Binder variants against a DUF2203 family protein

The target, a DUF2203 family protein from Chloroflexota: MPKFFTLAEANEALKVIRPIMDEVMLIRERILDNQPEIWAVVEKSAGNGGNPVLSKMVVEFEKFDALLHQILDTGVQIKNINIGLLDFSAMKAGREVYLCWQHGEGDIAFWHEVDAGYAGRQPIALF

The starting 68-residue minibinder: MSKKEKLRELLTKVILLGSIMIGFNIGYIGPFASEEEIEENEDEKMNEIIEEFHETLKELKEVEKELQ

Modelled complex:
Amino acid sequence: MPKFFTLAEANEALKVIRPIMDEVMLIRERILDNQPEIWAVVEKSAGNGGNPVLSKMVVEFEKFDALLHQILDTGVQIKNINIGLLDFSAMKAGREVYLCWQHGEGDIAFWHEVDAGYAGRQPIALF
Amino acid sequence: MSKKEKLRELLTKVILLGSIMIGFNIGYIGPFASEEEIEENEDEKMNEIIEEFHETLKELKEVEKELQ
Repeated sequence: MPKFFTLAEANEALKVIRPIMDEVMLIRERILDNQPEIWAVVEKSAGNGGNPVLSKMVVEFEKFDALLHQILDTGVQIKNINIGLLDFSAMKAGREVYLCWQHGEGDIAFWHEVDAGYAGRQPIALF
Repeated sequence: MSKKEKLRELLTKVILLGSIMIGFNIGYIGPFASEEEIEENEDEKMNEIIEEFHETLKELKEVEKELQ
């Protein structure tokens, strides 16, 4: 099963991924905004599911889960949800490297060695 | 364990795992809070957390169905 993207394939996958990641990041922000209230409600819950805050949060988590798996179904790797960071496995001169994309970026503009991570990103012109 | 107690346990676990995935964990990962440890753990822990989150949500839905 091939797991490697060409640059063109990764950019094509991003057309599907971007709107999904947009929604993931919006859900993330809503969950972060409500987190102290969520924990307080969980601690006070007597084991009933009638709390409106908890019911809304379960719906948000279910959507979050589904969207993350839609992204994973493209074959991309999710590296960091906080910043919407994805790596696409690619081949360069016979070795695996990562085409690197962060939410908010356009088409793929960076790559890095497998062990270099985000900090080691290089311009796509050097790919 | 009662179904209601199981439901609360699963809900707590979903919220905990979801919180870790979205980066709300300053106090929760305090012993691991070096930037190097966080980055290292993100690569392998993120995949494990995503899968456990998925499975925990499935179990939560099953228990909720049995209570309805």

The site is mostly helical, with hydrophobic residues such as Ile31, Trp39, Val58, Phe61 and Phe64 among polar ones such as Arg28, Gln35, Glu62 and Asp65. Target residues 78 to 82 add strand and loop. All structures and binding changes here come from computation, not measurement. Replacements are in the binder, and each variant is compared with the reference, the best design so far.

1. Q: Would dropping the I15V, S19T, E42H variant mean missing a better binder? A: No, predicted binding is about the same. In helix 1, the smaller Val15 keeps target Ile38 and Val42 but loses Trp39 and Phe61. Thr19 and, in helix 2, His42 give up hydrogen bonds to target Gln35 and Asn80, so neither bond seems essential.

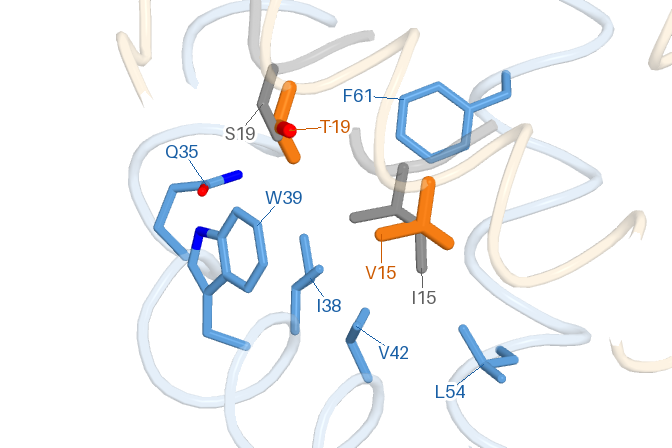
I15V and S19T near target Gln35, Ile38, Trp39, Val42 and Phe61, with old side chains gray, new ones orange and target residues blue. Each close-up shows one of several predicted models, with close polar atoms joined by dashes; some don't hold up in repeat predictions, and the text doesn't count them.

2. Q: What verdict does L16F with K61S earn? A: Neutral; predicted binding is flat. Leu16 rests against target Trp39, which the bulkier Phe16 only grazes. Ser61 loses the salt bridge from Lys61 to target Glu62, apparently at little cost. The reference stands.

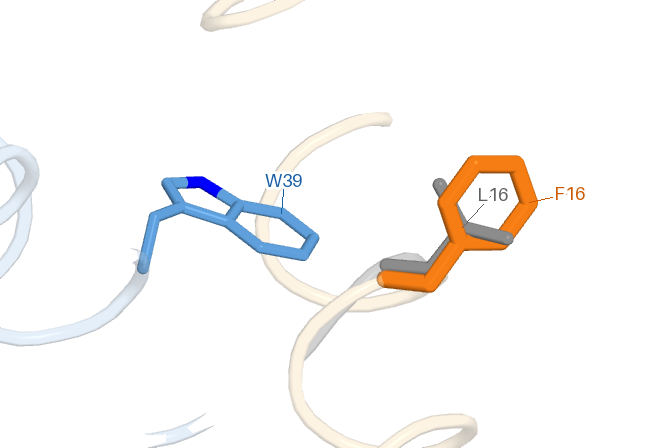
L16F beside target Trp39.

3. Q: Is E42G with L57R a downgrade? A: Yes, a large predicted one, and no reliable complex emerges. Leu57, in helix 2, had lain against target Phe61, Glu62 and Asp65, where a long, charged arginine may fit poorly. Glycine removes the side chain that bonded to target Asn80 and could also loosen the helix.

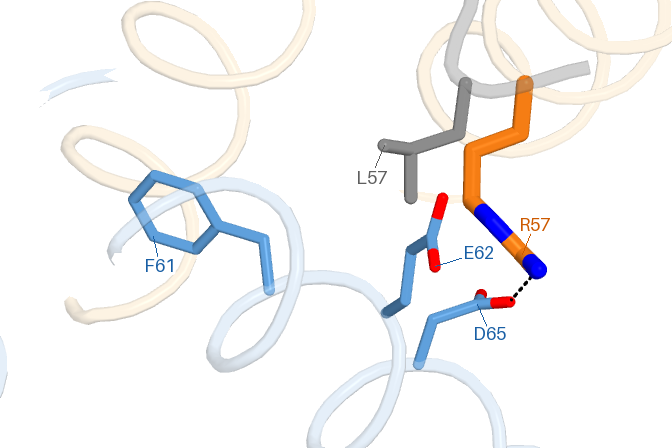
L57R with target Phe61, Glu62 and Asp65.

4. Q: Would discarding I15A, F53W and L57Q forfeit a better binder? A: No, predicted binding falls steeply, and the model cannot place the binder with confidence. All three original residues meet target Phe61. Shrinking one, enlarging another and making the third polar plausibly disrupts that hydrophobic cluster, though their shares cannot be separated.

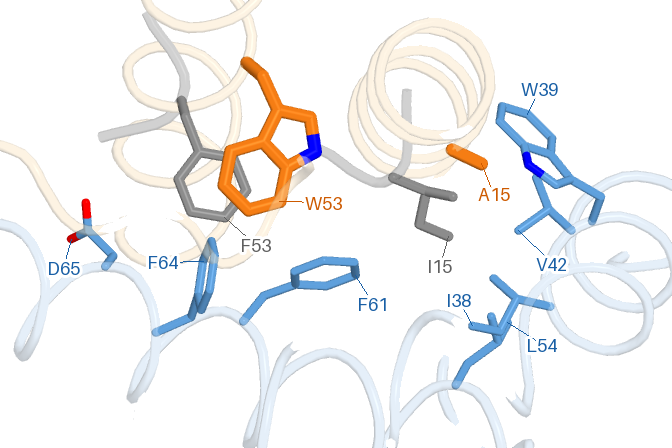
I15A and F53W laid onto the earlier design's pose, near target Trp39, Phe61, Phe64 and Asp65.

5. Q: How does the R8Q, E39L, E51V variant rate? A: Neutral; computed binding hardly moves. Gln8, like Arg8, only brushes the area around target Ser45. Leu39 skims target Asn80 instead of Gly117 and Tyr118, and Val51 loses a faint touch with target His69. These marginal contacts probably contribute little, and the reference stays.

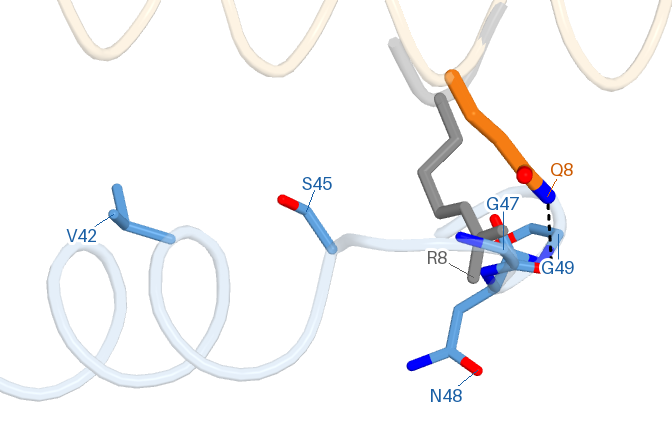
R8Q near target Val42, Ser45 and Gly47 to Gly49.

6. Q: Is L11A with L60I a step down? A: Yes, predicted binding is plainly weaker. Ala11 still reaches target Leu54, but with less hydrophobic surface than leucine offers. Ile60, branched closer to the backbone, loses the contact Leu60 made with target Val58. Either change could be responsible.

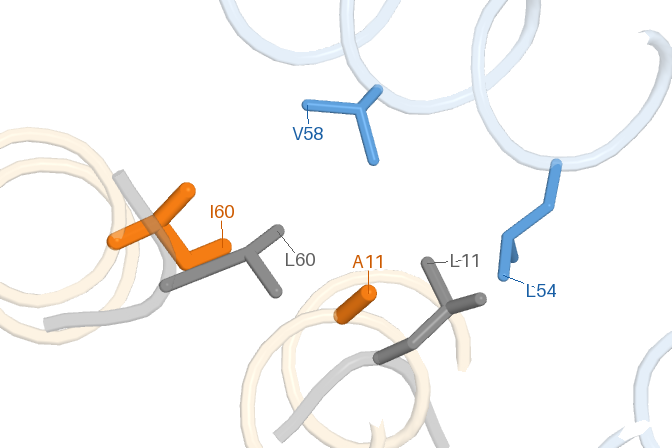
L11A and L60I with target Leu54 and Val58.

7. Q: Would dropping S19M with F24S mean missing a better binder? A: Yes, it is predicted to bind better and becomes the reference. Ser19's hydrogen bond to target Gln35 gives way to a flexible methionine lying across Ile31, Gln35 and Trp39. In the binder's loop, Ser24 gives up Phe24's contact with target Gln35. Wider hydrophobic coverage may help, but neither replacement is tested alone.

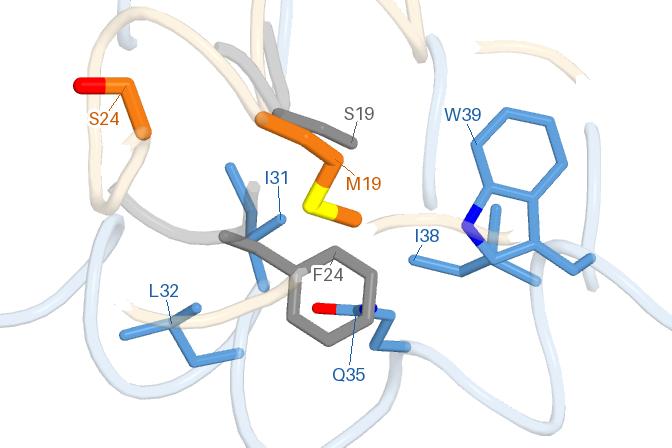
S19M and F24S near target Ile31, Gln35 and Trp39.

8. Q: What is the verdict on I15G with M21L? A: Neutral; modelled binding is level, so neither is kept. Gly15 loses target Ile38 and scarcely reaches Trp39 and Phe61, while Leu21 preserves methionine's contacts with target Phe64 and Ile81. Binder Arg8 gains target Ala46, and binder Ile50 loses target Ile78. This tolerance suggests that I15A is not the main problem in variant 4.

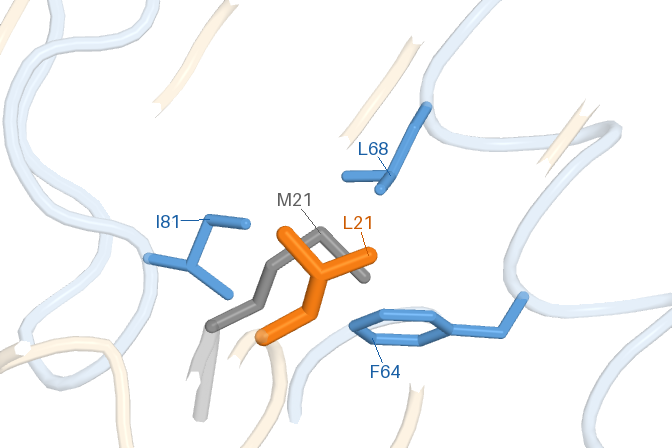
M21L with target Phe64, Leu68 and Ile81.

9. Q: Should M19G with E51M count as a downgrade? A: No, the prediction is a lateral move, and the reference holds. Gly19 loses target Ile31, Gln35 and Trp39, while Met51 trades a hydrogen bond to target His69 for glancing contact with His69 and Leu72. The contacts do not explain this tolerance, which casts doubt on crediting Met19 for the earlier gain.

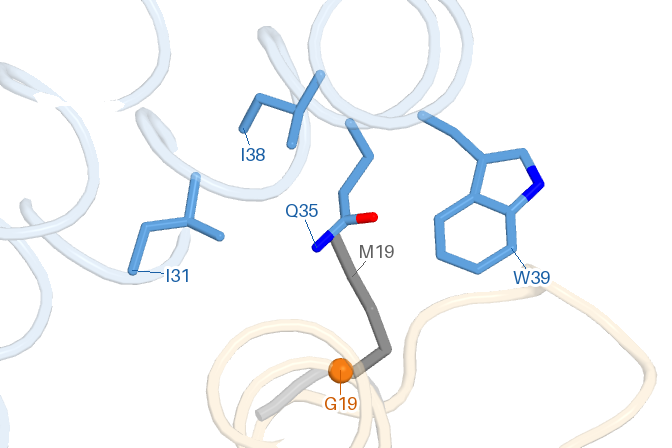
M19G near target Ile31, Gln35, Ile38 and Trp39.

10. Q: Would setting aside F32Y, N47V and L67A forfeit a better binder? A: No, expected binding is similar. Binder positions 32, in the loop, and 67, ending helix 2, have no lasting target contact before or after. Val47 loses only a slight touch with target Ile78, and contact shifts elsewhere have no evident net effect.

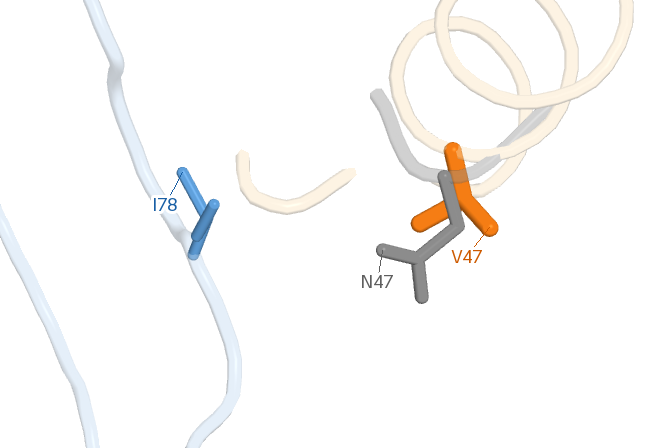
N47V beside target Ile78.

11. Q: What verdict does L11F with E51V receive? A: Neutral; predicted binding is flat, leaving the reference in place. The larger Phe11 meets target Val58 instead of Leu54, perhaps exchanging one hydrophobic contact for an equivalent. Val51 cannot hydrogen-bond to target His69, which again suggests that bond is dispensable.

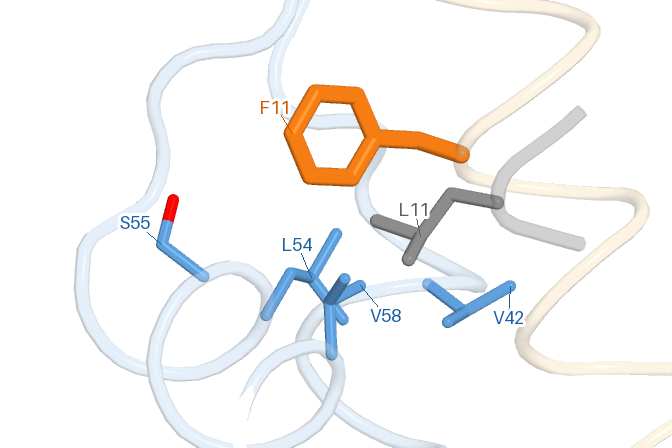
L11F among target Val42, Leu54, Ser55 and Val58.

12. Q: Is Y28P with L60F a downgrade? A: No, it is a predicted upgrade and the new reference. Loop residue Tyr28 had no stable target contact, whereas Pro28 rests against target Trp39. Nearby, binder Ile26 gains contact with target Gln35 and a backbone hydrogen bond to Trp39. Phe60 keeps target Val58 with a larger side chain. A stiffer loop, fuller coverage of the valine, or both may account for the gain.

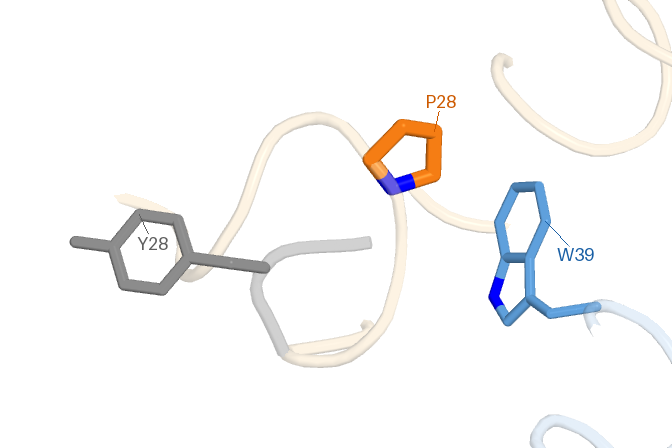
Y28P beside target Trp39, with the old binder laid onto the new pose.

13. Q: Would dropping K4E, R8H and G18L mean missing a better binder? A: Yes, predicted binding improves, and this variant becomes the reference. Gly18 hardly reached target Phe61, but Leu18 nestles against Ile31, Phe61 and Phe64. His8 meets target Val42 and Ala46, where Arg8 met Ala46 and Gly47, and position 4 stays clear of the target. Filling a hydrophobic gap from helix 1 is the likeliest, though unisolated, explanation, and the gain comes despite binder Ile26 losing its new contacts.

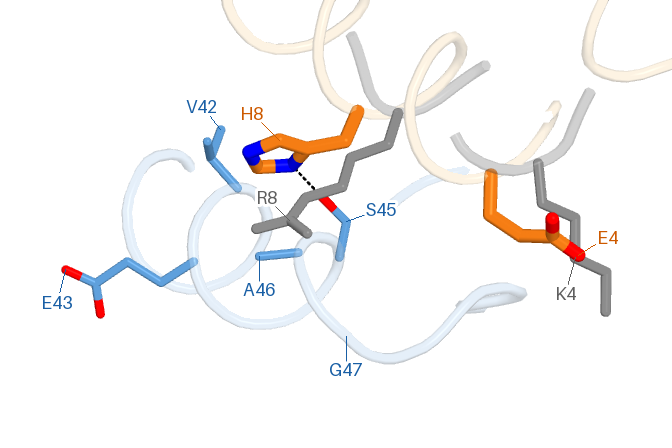
R8H and K4E near target Val42, Glu43, Ser45, Ala46 and Gly47.

14. Q: How does the T12V, I29L, F32Y variant rate? A: Neutral; computed binding is essentially unchanged, and none is carried forward. Val12 is similar in shape to threonine and grazes target Val42 just as lightly. Binder loop positions 29 and 32 remain off the interface.

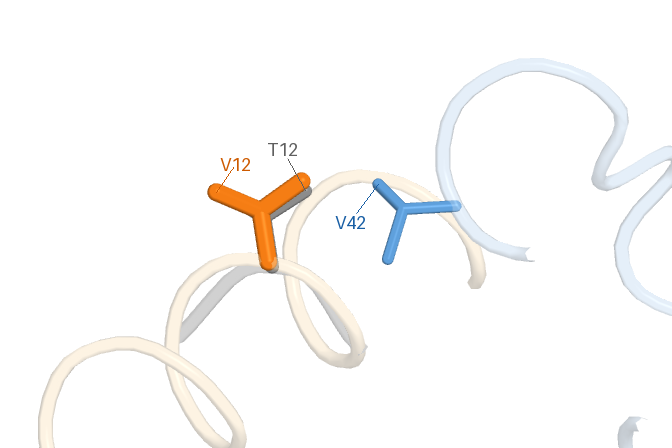
T12V beside target Val42.

15. Q: Is the F53R, H54F, L57I variant a downgrade? A: Yes, predicted binding is far weaker. Arg53 adds a salt bridge to target Asp65, but Phe54 loses histidine's hydrogen bond to that residue, and Ile57 keeps target Glu62 while losing Phe61. In helix 1, Ile22 also loses target Ile31, Phe64 and its backbone hydrogen bond to Arg28. The new charge pair apparently cannot offset this wider disruption.

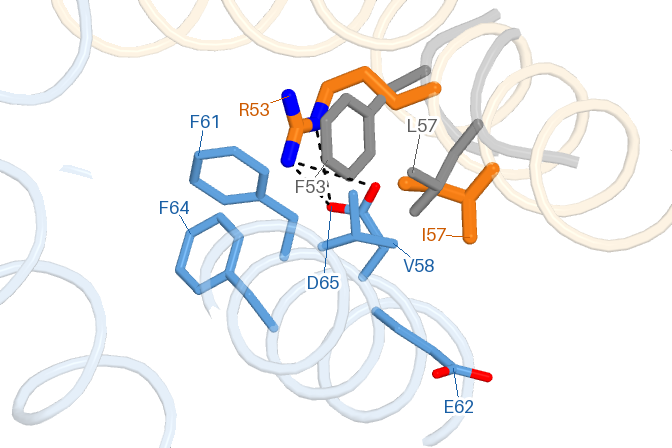
L57I and F53R near target Phe61, Glu62, Phe64 and Asp65.

16. Q: Would discarding I29L with N41V forfeit a better binder? A: No, it is predicted to bind about as well. Binder loop position 29 still has no lasting target contact. Val41, in helix 2, adds only a faint touch with target Lys79, probably too little to matter.

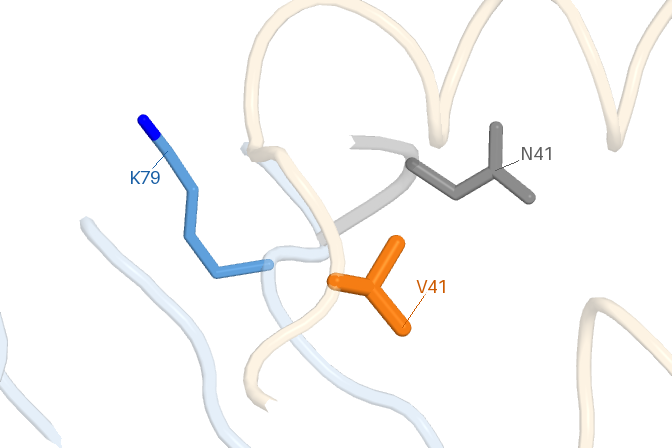
N41V near target Lys79, with the old binder laid onto the new pose.

The best design is variant 13, which carries K4E, R8H, G18L, S19M, F24S, Y28P and L60F. Its modelled interface is confident, and it is predicted to bind far better than the starting design.

Its sequence: MSKEEKLHELLTKVILLLMIMIGSNIGPIGPFASEEEIEENEDEKMNEIIEEFHETLKEFKEVEKELQ

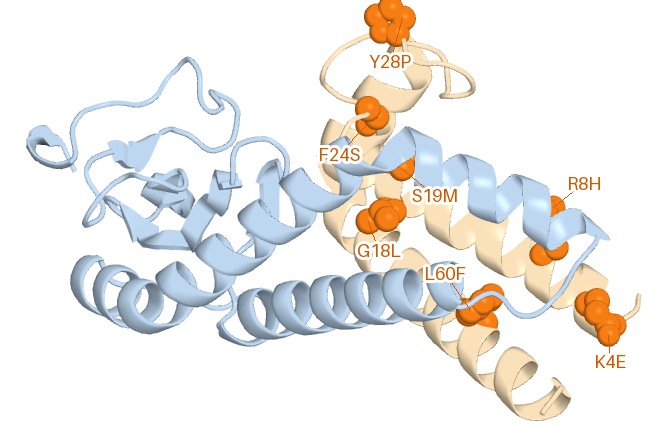
The whole final complex, with the target pale blue, the binder pale orange and side chains that differ from the start as orange spheres.

For this target, the predictions favor hydrophobic coverage of Ile31, Phe61 and Phe64, supplied by binder Leu18, Ile22 and Leu57, with Ile22's backbone bonding to target Arg28. They also favor a sizeable hydrophobic side chain at binder position 11 and phenylalanine at 60, facing target Leu54 and Val58, and possibly proline at loop position 28. Binder Met21, Met46 and Ile50 extend the nonpolar contact toward target Ile78 and Ile81, while binder Phe53 and the hydrogen-bonding His54 meet target Asp65.

Binder positions 15 and 19 tolerate even glycine in the combinations tried, and the polar bonds from positions 42, 51 and 61 appear optional. The predictions argue against pairing Ala11 with Ile60, and most strongly against disturbing binder Phe53, His54 and Leu57. Every variant replacing Leu57 is predicted to bind far worse, although each carries other replacements too.